# Reading a nanobody's interface with SoxS

The starting design is a nanobody set against a largely helical surface of SoxS, the superoxide response transcriptional regulator of Enterobacterales. All structures and binding outcomes here come from computer prediction, not from experiment.

Target sequence: MSHQQIVQTLIEWIDEHIDQPLNIDVVARKSGYSKWYLQRMFRQVMHQTLGDYIRQRRLSMAAVELRTTQRPIFDIAMDLGYVSQQTFSRVFRREFDRTPSDYRHQISA

Starting nanobody: QVQLVESGGGLVQAGGSLRLSCAASGFDLSYQPLAWYRQAPGKEREWVAAILNGKSRIKYADSVKGRFTISRDNAKNTVYLQMNSLKPEDTAVYYCYVVEYKDYWGQGTQVTVSA

Residues are numbered sequentially along each chain, without an antibody numbering scheme. The binder's CDR1 and CDR2 loops cover the target's Met61 and Val64 and reach its acidic Asp15, Glu16 and Asp19. CDR3 lies by the target's Ala63, Phe96 and Arg98, while framework residues meet its Arg67, Thr68 and Ile107. Each mutant is built on, and compared with, the best design so far, called the current lead.

## Contacts across the CDR loops

The binder's Leu52, in CDR2, rests against the target's Met61 and Val64. Could you tell me whether L52D makes this a weaker binder?

Prediction: yes, weaker. The model cannot place the mutant with confidence, so there are no new contacts to read. A carboxylate probably pays heavily to shed its water against a nonpolar patch. Leucine stays.

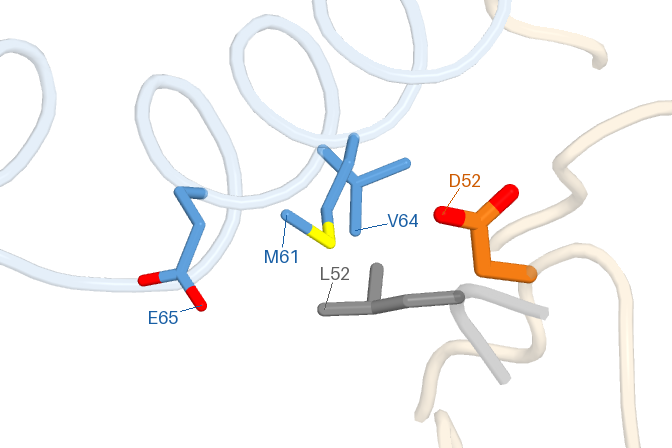
L52D near the target's Met61, Val64 and Glu65, with the old side chain gray, the new one orange and target residues blue. Here and below, any dashes link polar atoms that lie close in one sampled model; some don't hold up in repeat predictions, and the text doesn't count them.

In CDR1, the binder's Tyr31 hydrogen-bonds to the target's Gln8 and Glu12 and lies along Ile11, Glu12 and Asp15. Its Tyr101, in CDR3, has no lasting contact. After Y31G+Y101H, how well does the nanobody bind?

Prediction: probably better than before, and this mutant becomes the current lead. Gly31 keeps only a backbone hydrogen bond to the target's Arg57, which the binder's Ser30 now also makes, and His101 hydrogen-bonds to the target's Glu95. A loop freed of a bulky ring may settle better, or the histidine may help; neither substitution can be credited alone.

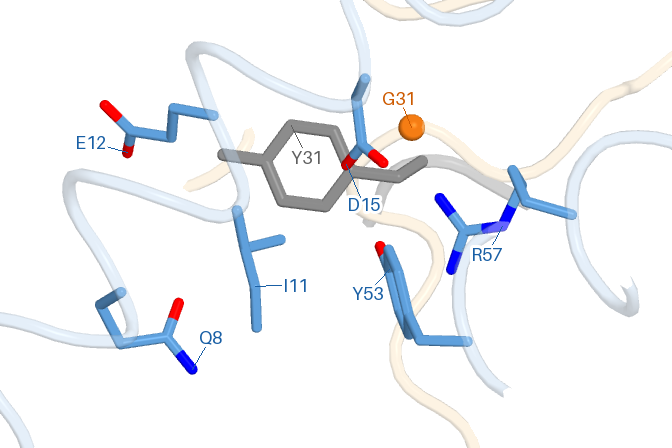
Y31G beside the target's Gln8, Ile11, Glu12, Asp15, Tyr53 and Arg57.

The binder's Ser56, in CDR2, hydrogen-bonds to the target's Glu16. Its Val99, in CDR3, touches the target's Ala63 and Phe96 and bonds to Ser60 through its backbone. True or false: S56E+V99L would cost some binding.

Prediction: true, a great deal is lost, and no reliable pose emerges. Glutamate may be repelled by the target's Glu16, leucine may crowd its site, or both. The pair is dropped.

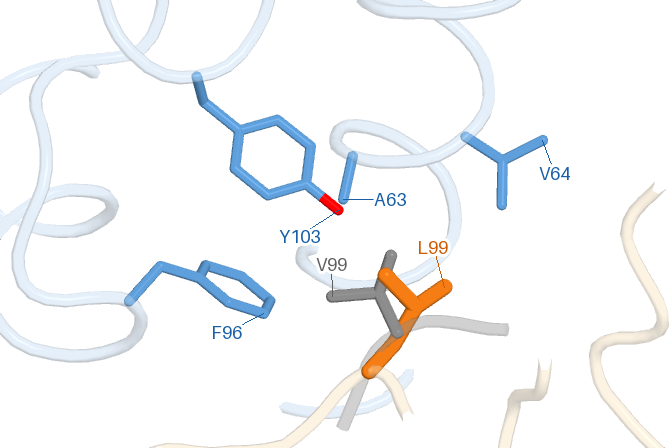
V99L among the target's Ala63, Val64, Phe96 and Tyr103.

The binder's Asp103, in CDR3, forms a salt bridge with the target's Arg67 and hydrogen bonds with its Tyr103 and Ser108. Weaker or stronger: the binder with D103E?

Prediction: stronger, so the current lead takes on Glu103. It pairs with both Arg67 and Arg98 of the target and leans on Tyr103. The extra methylene plausibly brings the same charge within easier reach of both arginines.

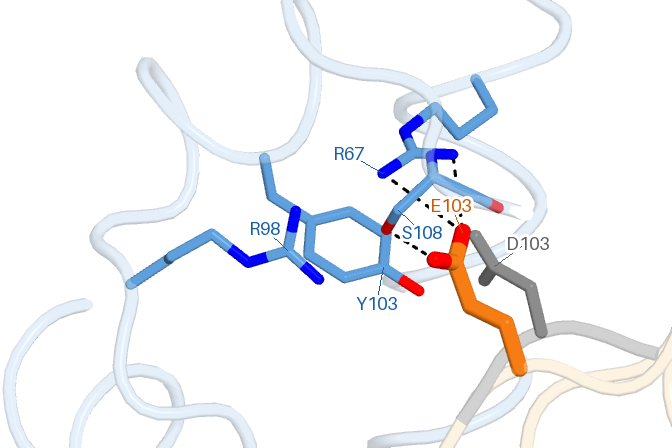
D103E with the target's Arg67, Arg98, Tyr103 and Ser108.

## CDR2 along the target's surface

In the current lead, the binder's Leu52 spans the target's Met61, Val64 and Glu65. I wonder, does L52I weaken binding?

Prediction: yes, it does, and leucine is kept. Ile52 reaches only Met61, and the binder's Asn53 and Gly54 lose their hydrogen bonds to the backbone of the target's Glu16 and Asp15. Isoleucine branches closer to the main chain, so shape appears to matter as well as hydrophobicity.

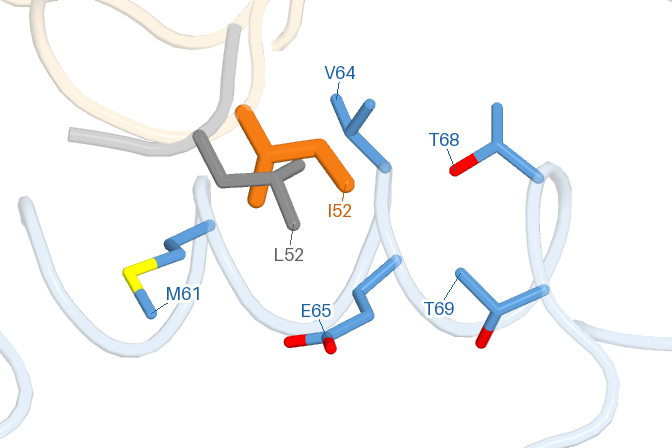
L52I facing the target's Met61, Val64, Glu65, Thr68 and Thr69.

The binder's Ser56 holds the target's Glu16 through both backbone and hydroxyl. How well does the nanobody bind after S56V?

Prediction: probably less well, so serine remains. Val56 finds no stable partner, the binder's Asn53 and Lys55 let go of the target's Glu16, and its Arg57 loses a salt bridge to the target's Asp19. Valine has no hydroxyl to offer a carboxylate, which likely loosens the loop.

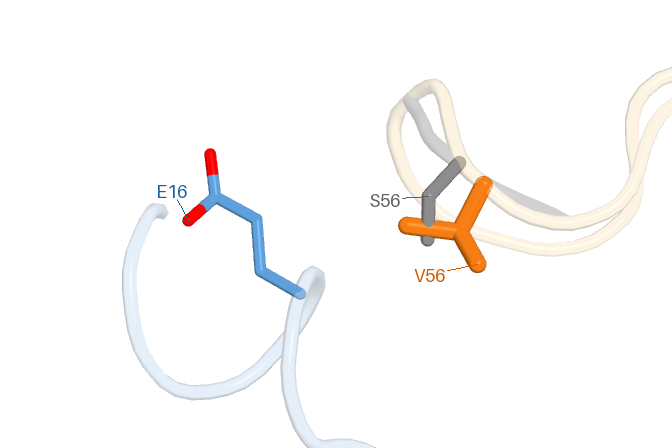
S56V next to the target's Glu16.

The binder's Gly54 makes a main-chain hydrogen bond with the backbone of the target's Asp15. True or false: G54N would give up some binding.

Prediction: true, binding is lost, and the current lead stands. Asn54 only grazes the target's Asp15 and Glu16, and the binder's Asn53 loses its bond to the Glu16 backbone. Such a close approach between main chains may be easiest without a side chain.

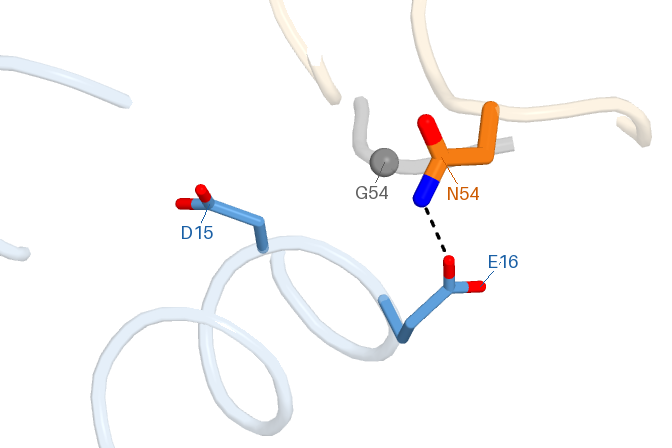
G54N alongside the target's Asp15 and Glu16.

Return to the binder's Ser56 and its hydrogen bonds to the target's Glu16. Is the S56T mutant weaker or stronger?

Prediction: neither; it is about equal, and the current lead is unchanged. Thr56 still hydrogen-bonds to Glu16, although the binder's Leu52, Asn53 and Gly54 each lose a contact. Threonine is close to valine in shape, so the comparison suggests that the hydroxyl is what counts.

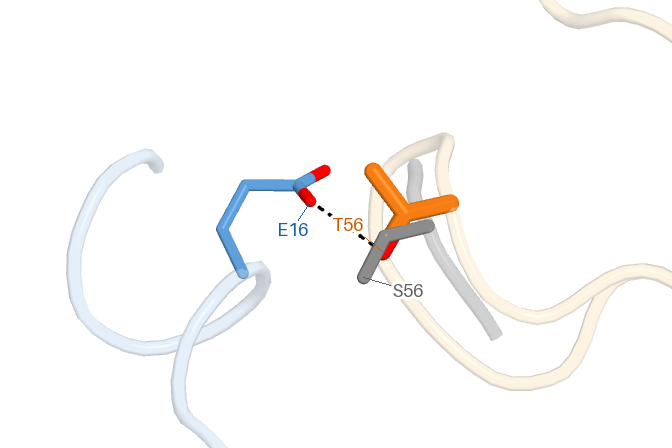
S56T by the target's Glu16.

## CDR1 against the target's helix

The binder's Pro33 sits against the target's Ser60, Met61 and Val64. Might you say whether P33I makes a weaker binder?

Prediction: yes, far weaker, with no dependable placement on the target. Isoleucine is nonpolar too, but it probably lacks the compact fit and backbone restraint of the proline ring. It is discarded.

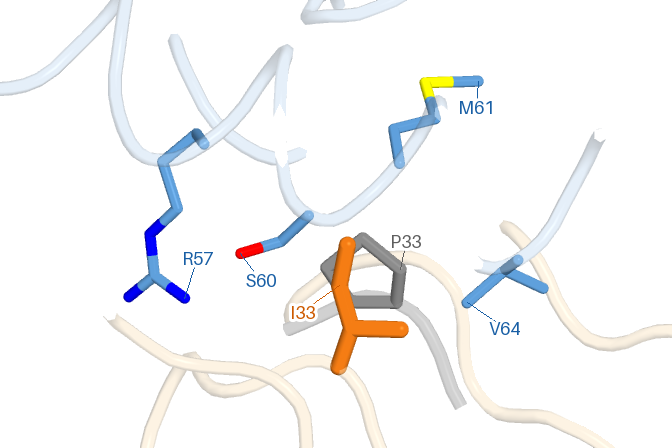
P33I at the target's Arg57, Ser60, Met61 and Val64.

Serine would put a small polar side chain against those same target residues. After P33S, how does the nanobody fare?

Prediction: probably much less well, and proline stays. Ser33 touches the target's Met61 and Val64 but not Ser60. The binder's Lys55 gains a salt bridge to the target's Glu16, yet Leu52 leaves the target's Met61, and Asn53 and Gly54 lose their bonds to the target's backbone. Smallness is evidently not enough; the ring may help position CDR2 as well.

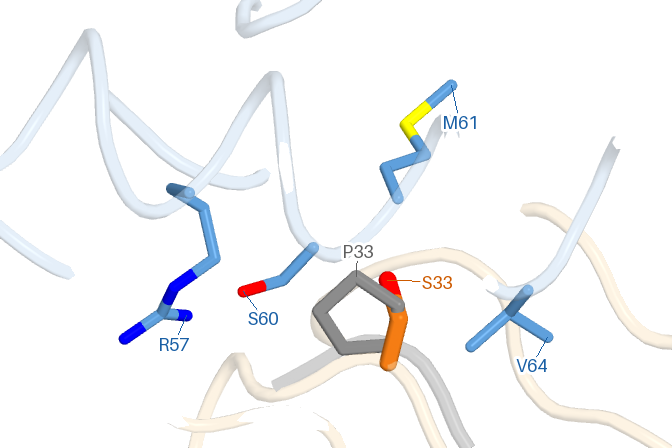
P33S at the target's Arg57, Ser60, Met61 and Val64.

## The base of CDR3 and the neighboring loops

The binder's Tyr97, in CDR3, hydrogen-bonds to the target's Arg67 and Tyr103. True or false: Y97H would cost the binder some of its hold.

Prediction: false; it gains a great deal and becomes the current lead. His97 makes only glancing contact with those residues, and the binder's Tyr37 loses its bond to the target's Arg67 backbone. However, framework Tyr37 and Arg45 now meet the target's Ile107, and the binder's Glu100 makes a backbone bond to the target's Gln56. A smaller ring may let the surfaces close together.

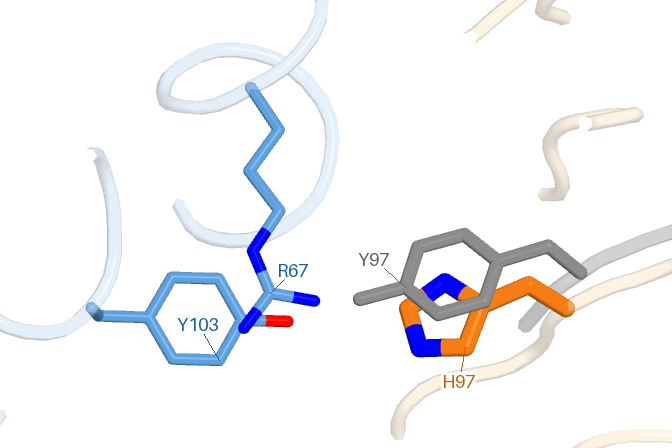
Y97H near the target's Arg67 and Tyr103.

The binder's His97 now just brushes the target's Arg67 and Tyr103. Weaker or stronger with H97Q?

Prediction: weaker, so histidine is retained. Gln97 touches them just as lightly, and the binder's Glu103 even gains a hydrogen bond to the target's Tyr103. The contacts do not explain the loss, though a compact ring may fill the space better than a flexible amide.

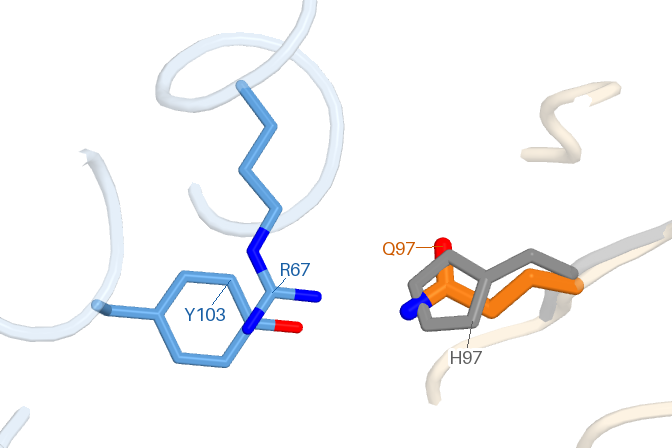
H97Q near the target's Arg67 and Tyr103.

Back in CDR2, the binder's Gly54 still bonds backbone to backbone with the target's Asp15. Would you expect G54S to weaken binding?

Prediction: yes, weaker, and glycine stays. Ser54 merely skims the target's Glu12, Asp15 and Glu16, and the binder's Asn53 again loses the Glu16 backbone, though its Lys59 gains a salt bridge to the target's Glu65. Even a small side chain seems to disturb this turn.

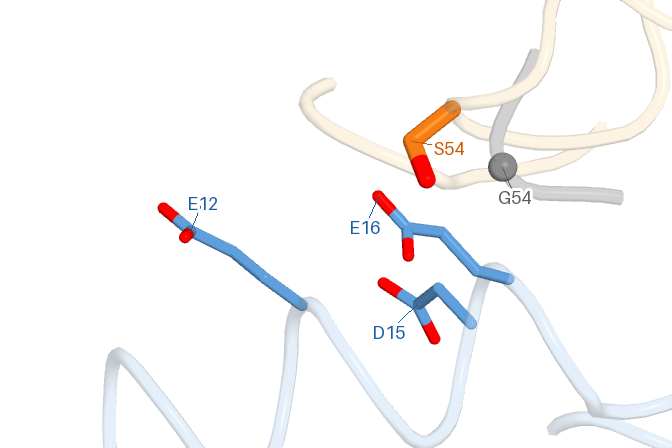
G54S beside the target's Glu12, Asp15 and Glu16.

The binder's Val99 contacts the target's Ala63 and Phe96, with a backbone hydrogen bond to Ser60. After V99P, how well does the nanobody bind?

Prediction: probably better, and Pro99 joins the current lead. It nestles against the target's Ser60, Ala63, Val64 and Phe96. The backbone bond disappears, as do the hydrogen bonds from the binder's Glu100 and His101. Broader nonpolar contact and a stiffer CDR3 plausibly outweigh those losses.

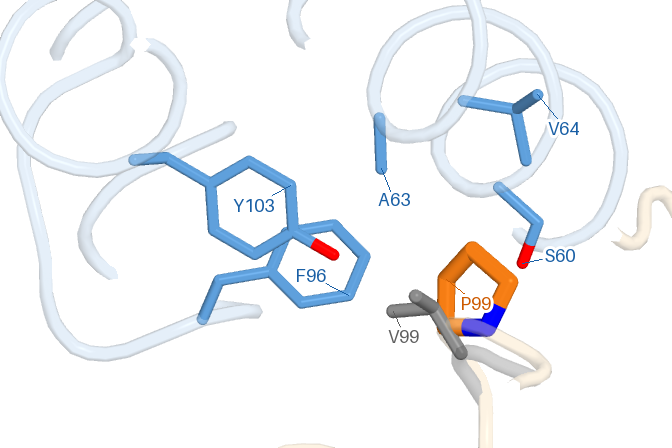
V99P among the target's Ser60, Ala63, Val64, Phe96 and Tyr103.

## CDR1 and CDR2 together

The binder's Pro33 now meets the target's Arg57, Ser60, Met61 and Val64, while its Leu52 covers Val64 and Glu65. True or false: P33Y+L52A would sacrifice binding.

Prediction: true, and by a wide margin; the pair is rejected. Tyr33 retains only Met61 and Val64, Ala52 has no persistent contact, and the binder's Asn53 and Gly54 release the target's backbone. Enlarging one residue apparently fails to make up for shrinking the other, though their separate effects are unknown.

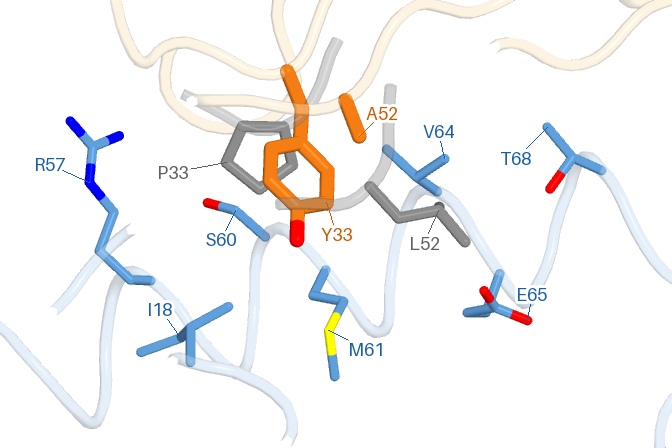
P33Y+L52A with the target's Ile18, Arg57, Ser60, Met61, Val64, Glu65 and Thr68.

The binder's Gly31 and Gly54 use only their backbones, bonding to the target's Arg57 and Asp15 respectively. Weaker or stronger: the binder with G31Y+G54S?

Prediction: weaker, so both glycines remain. Tyr31 regains the target's Ile11, Glu12 and Asp15, and Ser54 hydrogen-bonds to Asp15, but the binder's Asn53, Lys55 and Ser56 all lose their bonds to the target's Glu16. G54S was unfavorable alone and may account for this, leaving the effect of Tyr31 unresolved.

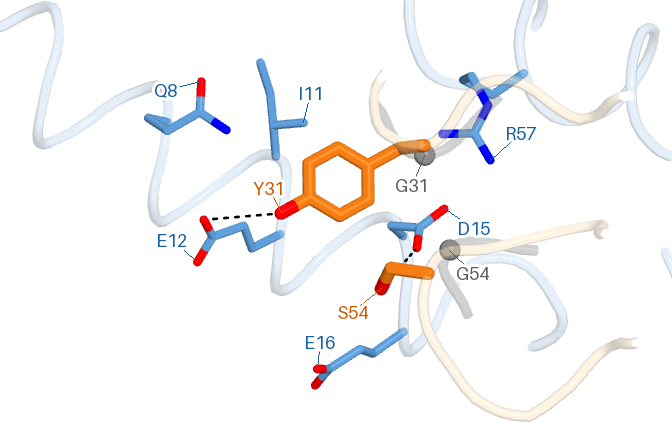
G31Y+G54S with the target's Gln8, Ile11, Glu12, Asp15, Glu16 and Arg57.

## What SoxS asks of a binder

The best design carries Y31G+Y97H+V99P+Y101H+D103E. It is predicted to bind far better than the starting nanobody, with a confidently modelled interface.

Final nanobody: QVQLVESGGGLVQAGGSLRLSCAASGFDLSGQPLAWYRQAPGKEREWVAAILNGKSRIKYADSVKGRFTISRDNAKNTVYLQMNSLKPEDTAVYYCHVPEHKEYWGQGTQVTVSA

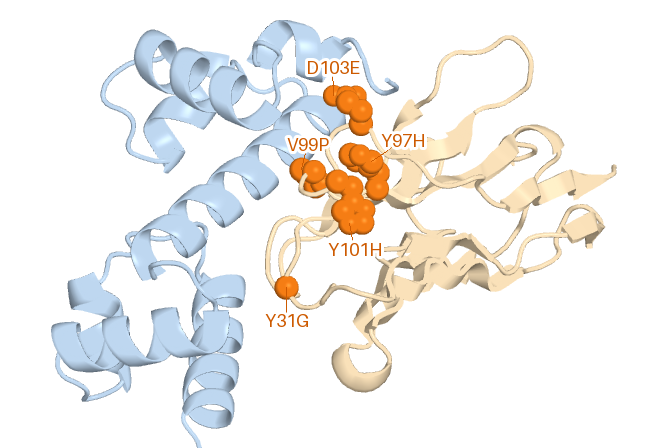
The whole final complex, with the target pale blue, the binder pale orange and side chains that differ from the start as orange spheres.

The predictions favor closely fitted nonpolar side chains over the target's Ser60, Met61, Ala63, Val64 and Phe96: proline at binder positions 33 and 99, and leucine at 52. Along the target's Asp15, Glu16 and Asp19, they favor glycine at binder position 54 and a small hydroxyl-bearing residue at 56, with the binder's Arg57 supplying an opposite charge.

On the other side, they favor the binder's Glu103 reaching the target's Arg98, and histidine at binder position 97, with framework Tyr37, Arg45 and Trp105 gathered around the target's Ile107. The binder's Gly31 and His101 are supported only as a pair.

The models argue against replacing the binder's Pro33, putting an acid or early branching at 52, adding a side chain at 54 or removing the hydroxyl at 56. Extra hydrogen bonds are no guarantee here, since the largest predicted gain gives some up in exchange for what appears to be a closer fit.